Side-chain substitutions in a minibinder for alkylmercury lyase

A tryptophan on a β-strand marked the site on this alkylmercury lyase from Actinomycetota, a surface of strands and loops that mixed nonpolar side chains with polar groups. An 84-residue minibinder was varied against it in rounds, and each variant was compared with its parent, the best design up to that point. All structures and binding outcomes described here were computed, and none came from an experiment.

Target sequence: MTDRNEIVRLAIYAALAATGRLPSAIELAEETGYSRSELDEAMEELATKRHLVFDGDHEIVLAHPFATRNFAFSVMGDRTLWWGGCAWDAFAIPNLVPDEPSALVATMCPACGTPHSWTVTRDGPPDGTQVAHFLTPMAHVWDDVVHACENQRIFCDETCVNRWLADTGNERGAVFDLATLWRLASQWYAGRLGTPYRRREPKEAAEYFASVGLVGSFWGNAP

Starting binder sequence: KTREEGDILDDTAFTKLQYSDDPGVVDEVIAEIRKFVDEDPDSERKSKELGMTLDEVLDLVRESKASGEYYELENALFRLLVVP

Folding the sequences together gives this model.
């Protein structure tokens, strides 16, 4: 990561963590001291390195764990509303943002529309009988990351997962409980609001998944 | 500060705004927001801190339903109705 790109990354992530929103172009220029063309170039390079995601209109849609559009997860801290990029991201935000270590995470079951919410903290998983279902195997997430994130959801139970799979014509992905989701989320983004930060290589990611009880070819760590 | 059961962001009226094609849903949501604000003695302070009048928030309900863009409305409701 170049010094410019790291400075721009930190400014974007700091604004999202503090306010739930991307900084404006003016705010970003004032914070970093870079010109508009330097910022545009930095953001393209950050996207190439998977620190940002652009949508089809070339607007930033994700800066994981934060989203700028509704991926069905509202994360309500004491002072700040965030949208999470998925179930994983929604549980990650209170584990990542230093000043707001507790948040209400709210979503709807994709199968039946039943609303669900949990108080998510750094102390451990919330109680509940709901299950996460992730559609896309980890090796293929970046083939279409928006599609992958849209389909990392929380359902009432496995009955609702099965109904959704039948209704949408999808093959079953990975299913796991809220405690496993919390463990997955608790350290995945460690250091992301600071410097230096690097994304895990595929082998490191697979080891992390296994360390939290997520094993098999879906997670890239099958025997 | 822990959120409590019954927060408006978990409320079926806001969920209905996002996902219902019922032509009356906008008026229903507006009526609920007016009721909460009318009953909250801190509403003037919160509106000032948010930088939006109630009428501007109600315009956001209509604009959000028309555009399908809900973050600004959700944040406004969070500030007015959830944050102390």
């Amino acid at each position: 990561m170049t010094d410019r790109n790291e400075i721009v990354r930190l400014a974007i992530y700091a604004a999202l963590a503090a306010t739930g929103r991307l900084p404006s172009a003016i705010e970003l220029a004032e914070e970093t001291g870079y010109s508009r063309s330097e910022l545009d170039e930095a953001m393209e390079e950050l996207a190439t390195k998977r620190h940002l995601v652009f949508d089809g209109d070339h607007e930033i849609v994700l800066a994981h764990p934060f989203a700028t559009r509704n991926f069905a997860f509202s994360v309500m801290g004491d002072r700040t509303l965030w949208w999470g990029g998925c179930a994983w991201d929604a549980f990650a935000i209170p584990n990542l943002v230093p000043d707001e270590p507790s948040a209400l995470v709210a979503t709807m079951c994709p199968a039946c529309g039943t609303p669900h919410s949990w108080t998510v903290t750094r102390d451990g998983p919330p109680d509940g009988t709901q299950v996460a279902h992730f559609l896309t195997p980890m090796a293929h997430v970046w083939d279409d990351v928006v599609h992958a994130c849209e389909n990392q959801r929380i359902f009432c139970d496995e009955t609702c997962v099965n109904r959704w799979l039948a209704d949408t014509g999808n093959e079953r992905g990975a299913v796991f409980d809220l405690a496993t989701l919390w463990r997955l989320a608790s350290q995945w983004y460690a250091g992301r609001l600071g410097t230096p930060y690097r994304r895990r290589e595929p082998k490191e990611a697979a080891e992390y998944f296994a360390s939290v009880g997520l094993v098999g070819s879906f997670w890239g760590n099958a025997p | 500060k822990t959120r409590e059961e019954g927060d408006i962001l978990d409320d079926t009226a806001f969920t209905k705004l996002q996902y219902s094609d019922d032509p009356g849903v906008v008026d229903e949501v507006i009526a609920e927001i007016r009721k909460f604000v009318d009953e909250d003695p801190d509403s003037e302070r919160k509106s000032k801190e948010l930088g939006m009048t109630l009428d501007e928030v109600l315009d956001l309900v209509r604009e959000s339903k028309a555009s399908g863009e809900y973050y600004e409305l959700e944040n406004a409701l969070f500030r007015l109705l959830v944050v102390p």

The starting binder met the target with two helices. On helix 1, R3 lay against target L104, T15 and Y19 against target M108, and Q18 hydrogen-bonded to target N70. On helix 5, Y70, Y71 and E74 gathered around the target tryptophan, W83, while F78 and R79 reached the adjoining target loop.

Round 1 combined R3G, E74K and F78D, and the variant was predicted to bind far worse. In the parent, R3 touched target L104, E74 hydrogen-bonded to target S74 and W83, and F78 rested against target M76, R79, T80 and L81. The substitutions removed a side chain, reversed a charge and replaced an aromatic ring with a carboxylate. Any of these could have been costly, and the variant could not be placed reliably on the target.

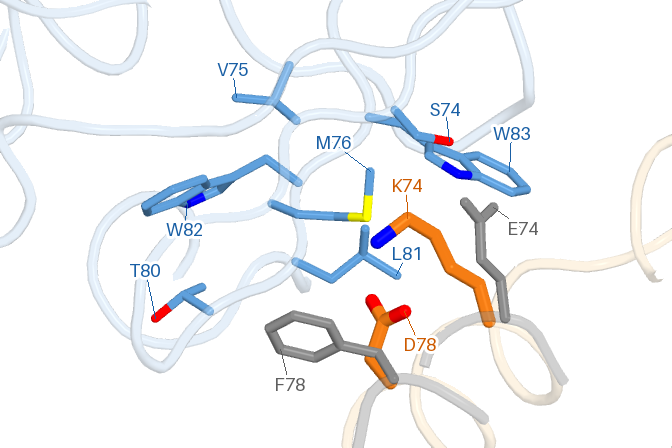
Binder E74K and F78D overlaid on the parent's pose near target S74, M76, L81 and W83, with old side chains in gray, new ones in orange and target residues in blue. The close-ups each come from a single predicted structure, whose polar contacts are dashed; the text follows the consensus of the predictions, so the two can differ.

In round 2, F78H alone was predicted to be severely damaging. Histidine kept a flat ring at this helix 5 position, but a smaller and more polar one, which probably made a poorer partner for target M76 and L81. No dependable bound structure emerged to confirm that reading.

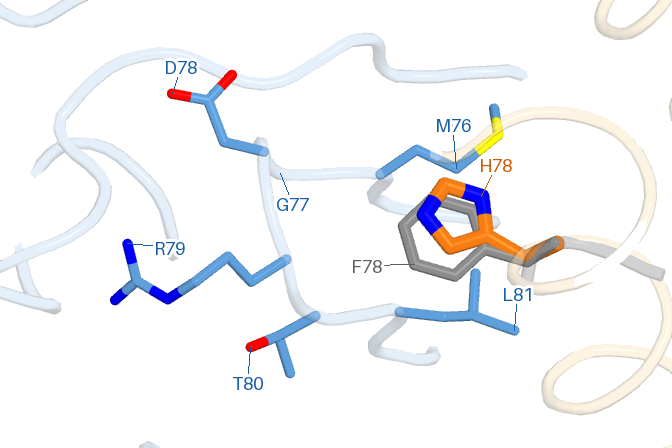
Binder F78H overlaid on the parent's pose beside the target segment from M76 to L81.

Round 3 paired L9D with Y71V, and predicted binding was much worse. L9, on helix 1, had only grazed target M76. Y71 had lain against target R21, L81 and W83 and hydrogen-bonded to the backbone of target G20 and L81. Valine had neither the reach nor the hydroxyl of tyrosine, although the new charge at position 9 could also have contributed. The variant's own contacts were uncertain.

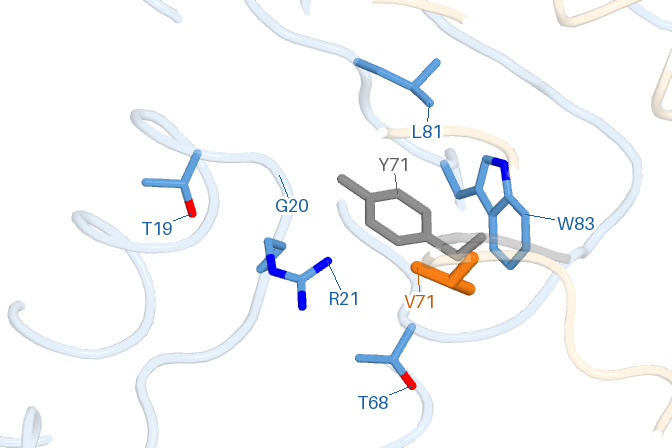
Binder Y71V overlaid on the parent's pose near target G20, R21, L81 and W83.

Round 4 introduced T2K, L9F and E74W, which together were predicted to be damaging. T2 lay in a loop with no lasting target contact, and L9 was peripheral, so suspicion fell mainly on E74. A bulky indole could not accept hydrogen bonds from target S74 and W83 as a carboxylate could. Without a reliable model of the complex, this remained an inference.

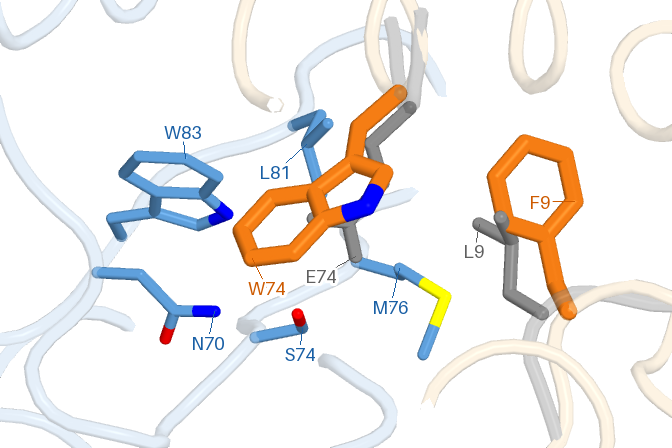
Binder E74W and L9F overlaid on the parent's pose near target S74, M76, L81 and W83.

With E74G alone, in round 5, the design was predicted to bind far worse. Glycine left nothing to bond with target S74 and W83 or to lie against L81, and it may also have loosened helix 5. The bound arrangement was unresolved, but the single substitution showed that this parent depended on its glutamate.

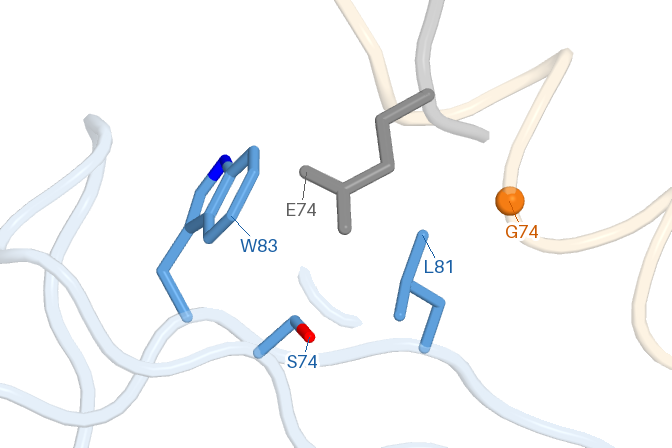
Binder E74G with target S74, L81 and W83.

Round 6 joined D10L to F78Y, and the pair was predicted to be strongly damaging. D10, on helix 1, had made only glancing contact with target L104 and S117, whereas F78 had fitted against target M76 and L81 and the loop between them. One substitution removed a charge and the other added a hydroxyl to the ring. With no trustworthy placement of the variant, the contacts did not explain the loss, and neither substitution could be blamed separately.

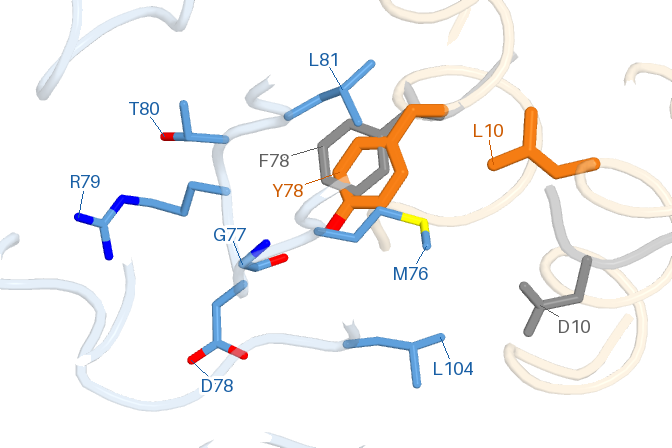
Binder F78Y and D10L overlaid on the parent's pose near target M76 to L81 and L104.

The round 7 variant, carrying L9V and F78D, was predicted to bind much worse. Valine kept the marginal position 9 nonpolar, while aspartate put a short, charged group where a ring had covered target M76 and L81. The latter seemed the likelier cause, though it was not tested alone and its new contacts could not be assigned.

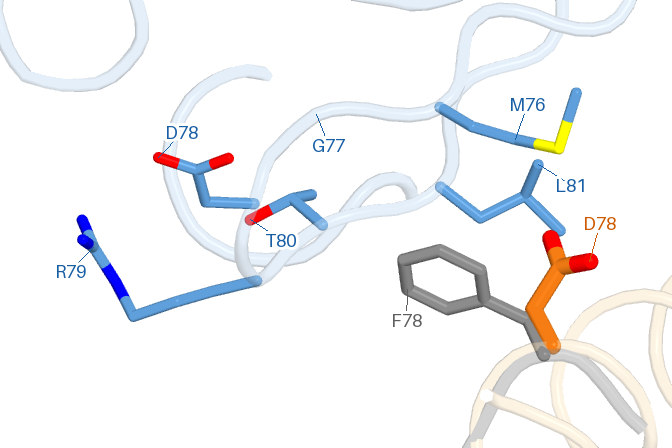
Binder F78D overlaid on the parent's pose near target M76, R79, T80 and L81.

In round 8, the binder substitution R79D was predicted to be highly damaging. This helix 5 arginine had hydrogen-bonded to the backbone of the target's own R79. Aspartate was much shorter and could not donate such a bond, and its charge may have been unwelcome near a loop containing target D78. No clear binding mode remained.

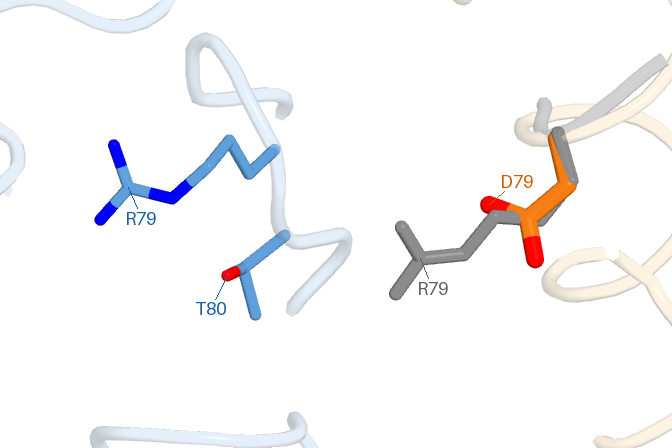
Binder R79D overlaid on the parent's pose beside target R79 and T80.

Round 9 brought together T2I, L9M and F78I, and the design was predicted to bind far worse. Of the original residues, only F78 had engaged the target substantially. Isoleucine was hydrophobic too, but its branched shape probably could not reproduce the broad contact of a ring with target M76 and L81. The accompanying substitutions and an ill-defined complex kept this explanation tentative.

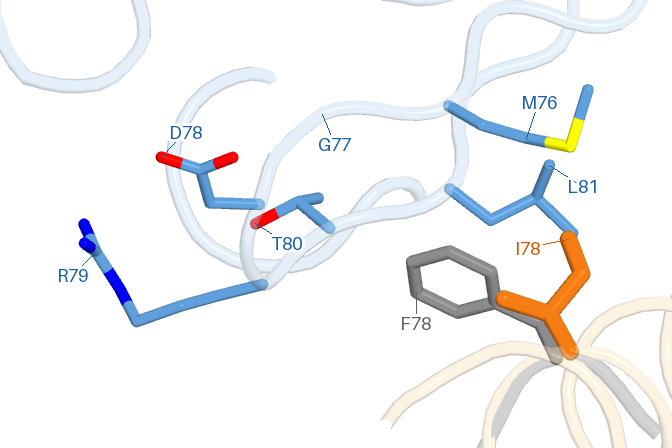
Binder F78I overlaid on the parent's pose beside target M76 to L81.

Round 10 tested N75L, which was predicted to be damaging. N75, on helix 5, had merely brushed target L81, and a leucine might have been expected to suit that neighbour. The variant gave no convincing bound structure, and the parent's contacts did not account for the result.

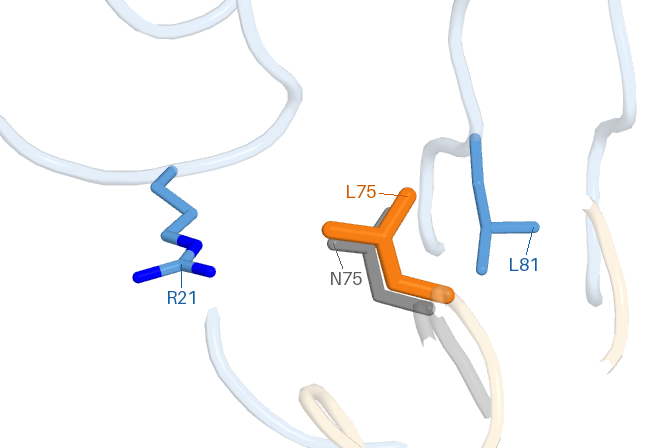
Binder N75L with target R21 and L81.

In round 11, E74D made predicted binding far worse. Aspartate preserved the charge but was shorter by a methylene group, which probably left it out of reach of target S74 and W83, although its position could not be established. Taken with the other variants at binder position 74, this suggested that both the carboxylate and the length of the side chain mattered.

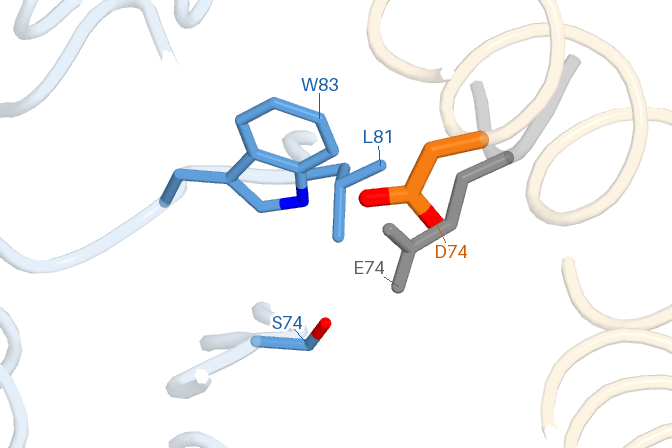
Binder E74D overlaid on the parent's pose near target S74, L81 and W83.

Round 12 combined R3K, L9S and F78M, a set predicted to be severely damaging. Lysine retained the charge of the residue beside target L104, serine made position 9 small and polar, and methionine replaced the rigid ring against target M76 and L81 with a flexible chain. Loss of the ring was a plausible cause, but it was not isolated and the new contacts were unknown. The starting design remained the parent.

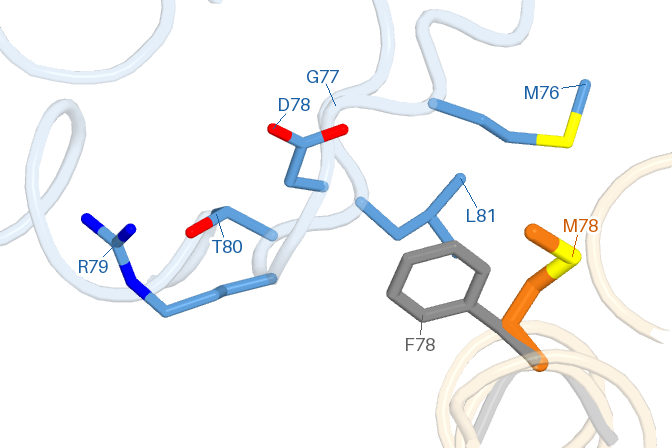
Binder F78M overlaid on the parent's pose near target M76, R79, T80 and L81.

Round 13 placed D10G, D11N and F14L on helix 1, and the variant was predicted to bind better. Neither D11 nor F14 had held a consistent target contact. Now N11 hydrogen-bonded to target S74 and the backbone of A106, and L14 lay against target W83, while G10 gave up the faint contacts of D10. An amide can donate hydrogen bonds as well as accept them, which may have suited these strands, and leucine may have fitted where phenylalanine could not.

The binder also shifted on the target. Its R3 gained a salt bridge to target D78 and its D7 settled against target M76 and L104, while its Y71 lost its hold on target G20 and L81. The gain therefore belonged to the substitutions as a group, and all three passed into the new parent.

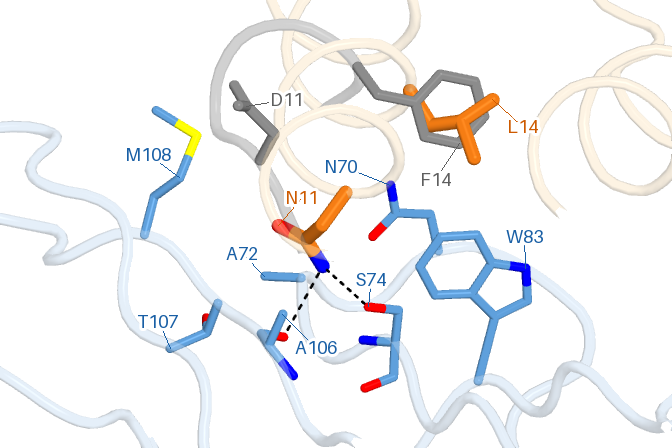
Binder D11N and F14L near target S74, W83 and A106, with the old binder overlaid on the new pose.

In round 14, D7G and F78Y together were predicted to be strongly advantageous. D7 had hydrogen-bonded to target S117 but had also held a charge against nonpolar M76 and L104. Glycine only skimmed that surface, perhaps relieving the mismatch. Y78 kept the packing of phenylalanine and added hydrogen bonds to the backbone of target G77, R79 and T80. Elsewhere, N11 gained a bond to the backbone of target A72, while R3 lost its packing against target L104 and Y19 a bond to target R69.

Both substitutions were carried forward, with their separate shares unknown. Because F78Y had also been part of the damaging pair in round 6, its value probably depended on the residues that accompanied it.

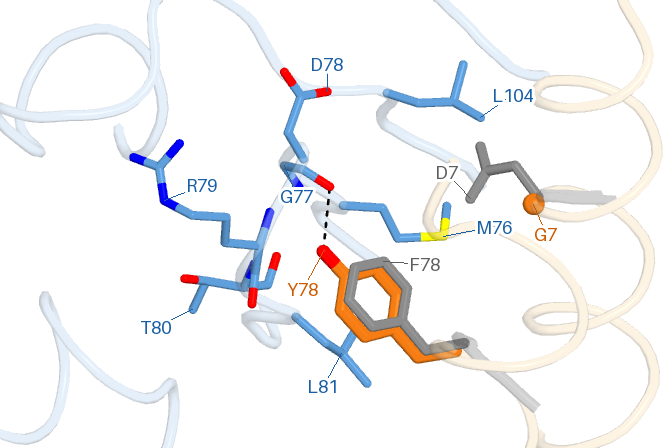
Binder F78Y and D7G with target M76 to L81 and L104.

Round 15 tested R3N, which was predicted to be tolerated, with binding about unchanged. R3 had formed a salt bridge with target D78 and hydrogen bonds to the backbone of target M76 and G77. N3 made only light contact with target L104, while binder E4 gained a hydrogen bond to target S117. That bond may have compensated, or the arginine's contacts near the end of the chain may have been worth little. The parent kept R3.

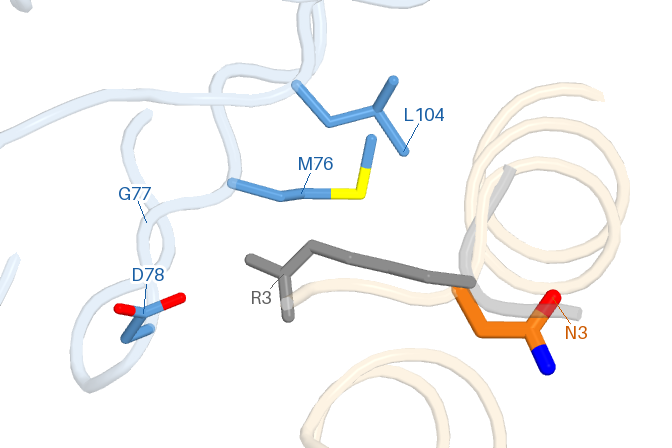
Binder R3N with target M76, G77, D78 and L104.

With G10L, in round 16, the design was predicted to bind better. Glycine had made no persistent contact, whereas leucine packed against target M76. N11 also gained contact with target T107, and Y71 a hydrogen bond to the backbone of target T68. Covering the methionine probably helped, as may leucine's greater preference for a helix. The substitution was retained.

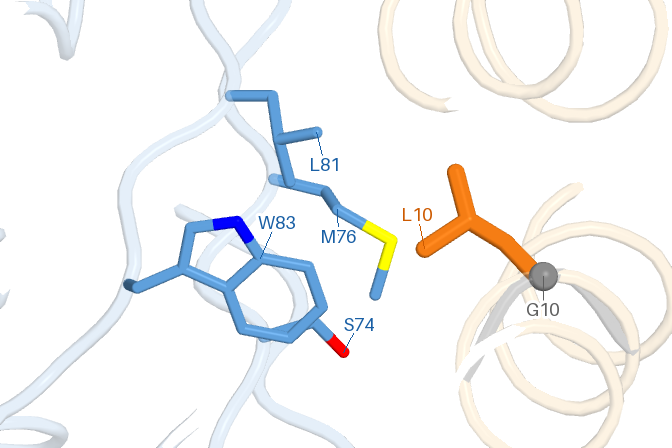
Binder G10L with target S74, M76, L81 and W83.

The round 16 variant was the best of the series and was predicted to bind far better than the starting design, from which it differed by D7G, D10L, D11N, F14L and F78Y.

Final binder sequence: KTREEGGILLNTALTKLQYSDDPGVVDEVIAEIRKFVDEDPDSERKSKELGMTLDEVLDLVRESKASGEYYELENALYRLLVVP

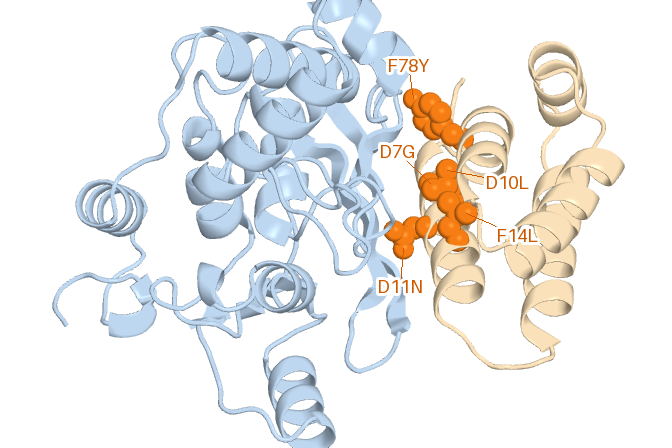
The whole final complex, with the target in pale blue, the binder in pale orange and the side chains that differ from the start as orange spheres.

On binder helix 5, the predictions favored a six-membered aromatic ring at position 78 against target M76 and L81, in the best design a tyrosine that also bonded to the loop backbone. They favored glutamate at position 74 to reach target W83, and Y71 was kept beside target R21. In the starting background, they argued against shortening E74, putting histidine at 78, and making N75L or R79D. Every variant with a nonaromatic residue at 78 also fared poorly, though always alongside other substitutions.

On binder helix 1, the predictions favored a combination of uncharged residues: glycine at 7, leucine at 10 against target M76, asparagine at 11 to bond with target S74 and the nearby backbone, and leucine at 14 against target W83. The salt bridge from R3 appeared dispensable. These preferences were not independent, since L10 and Y78, predicted to be strongly damaging as a pair in the starting design, both belonged to the best one. The predictions favored that pair in the company of G7, N11 and L14.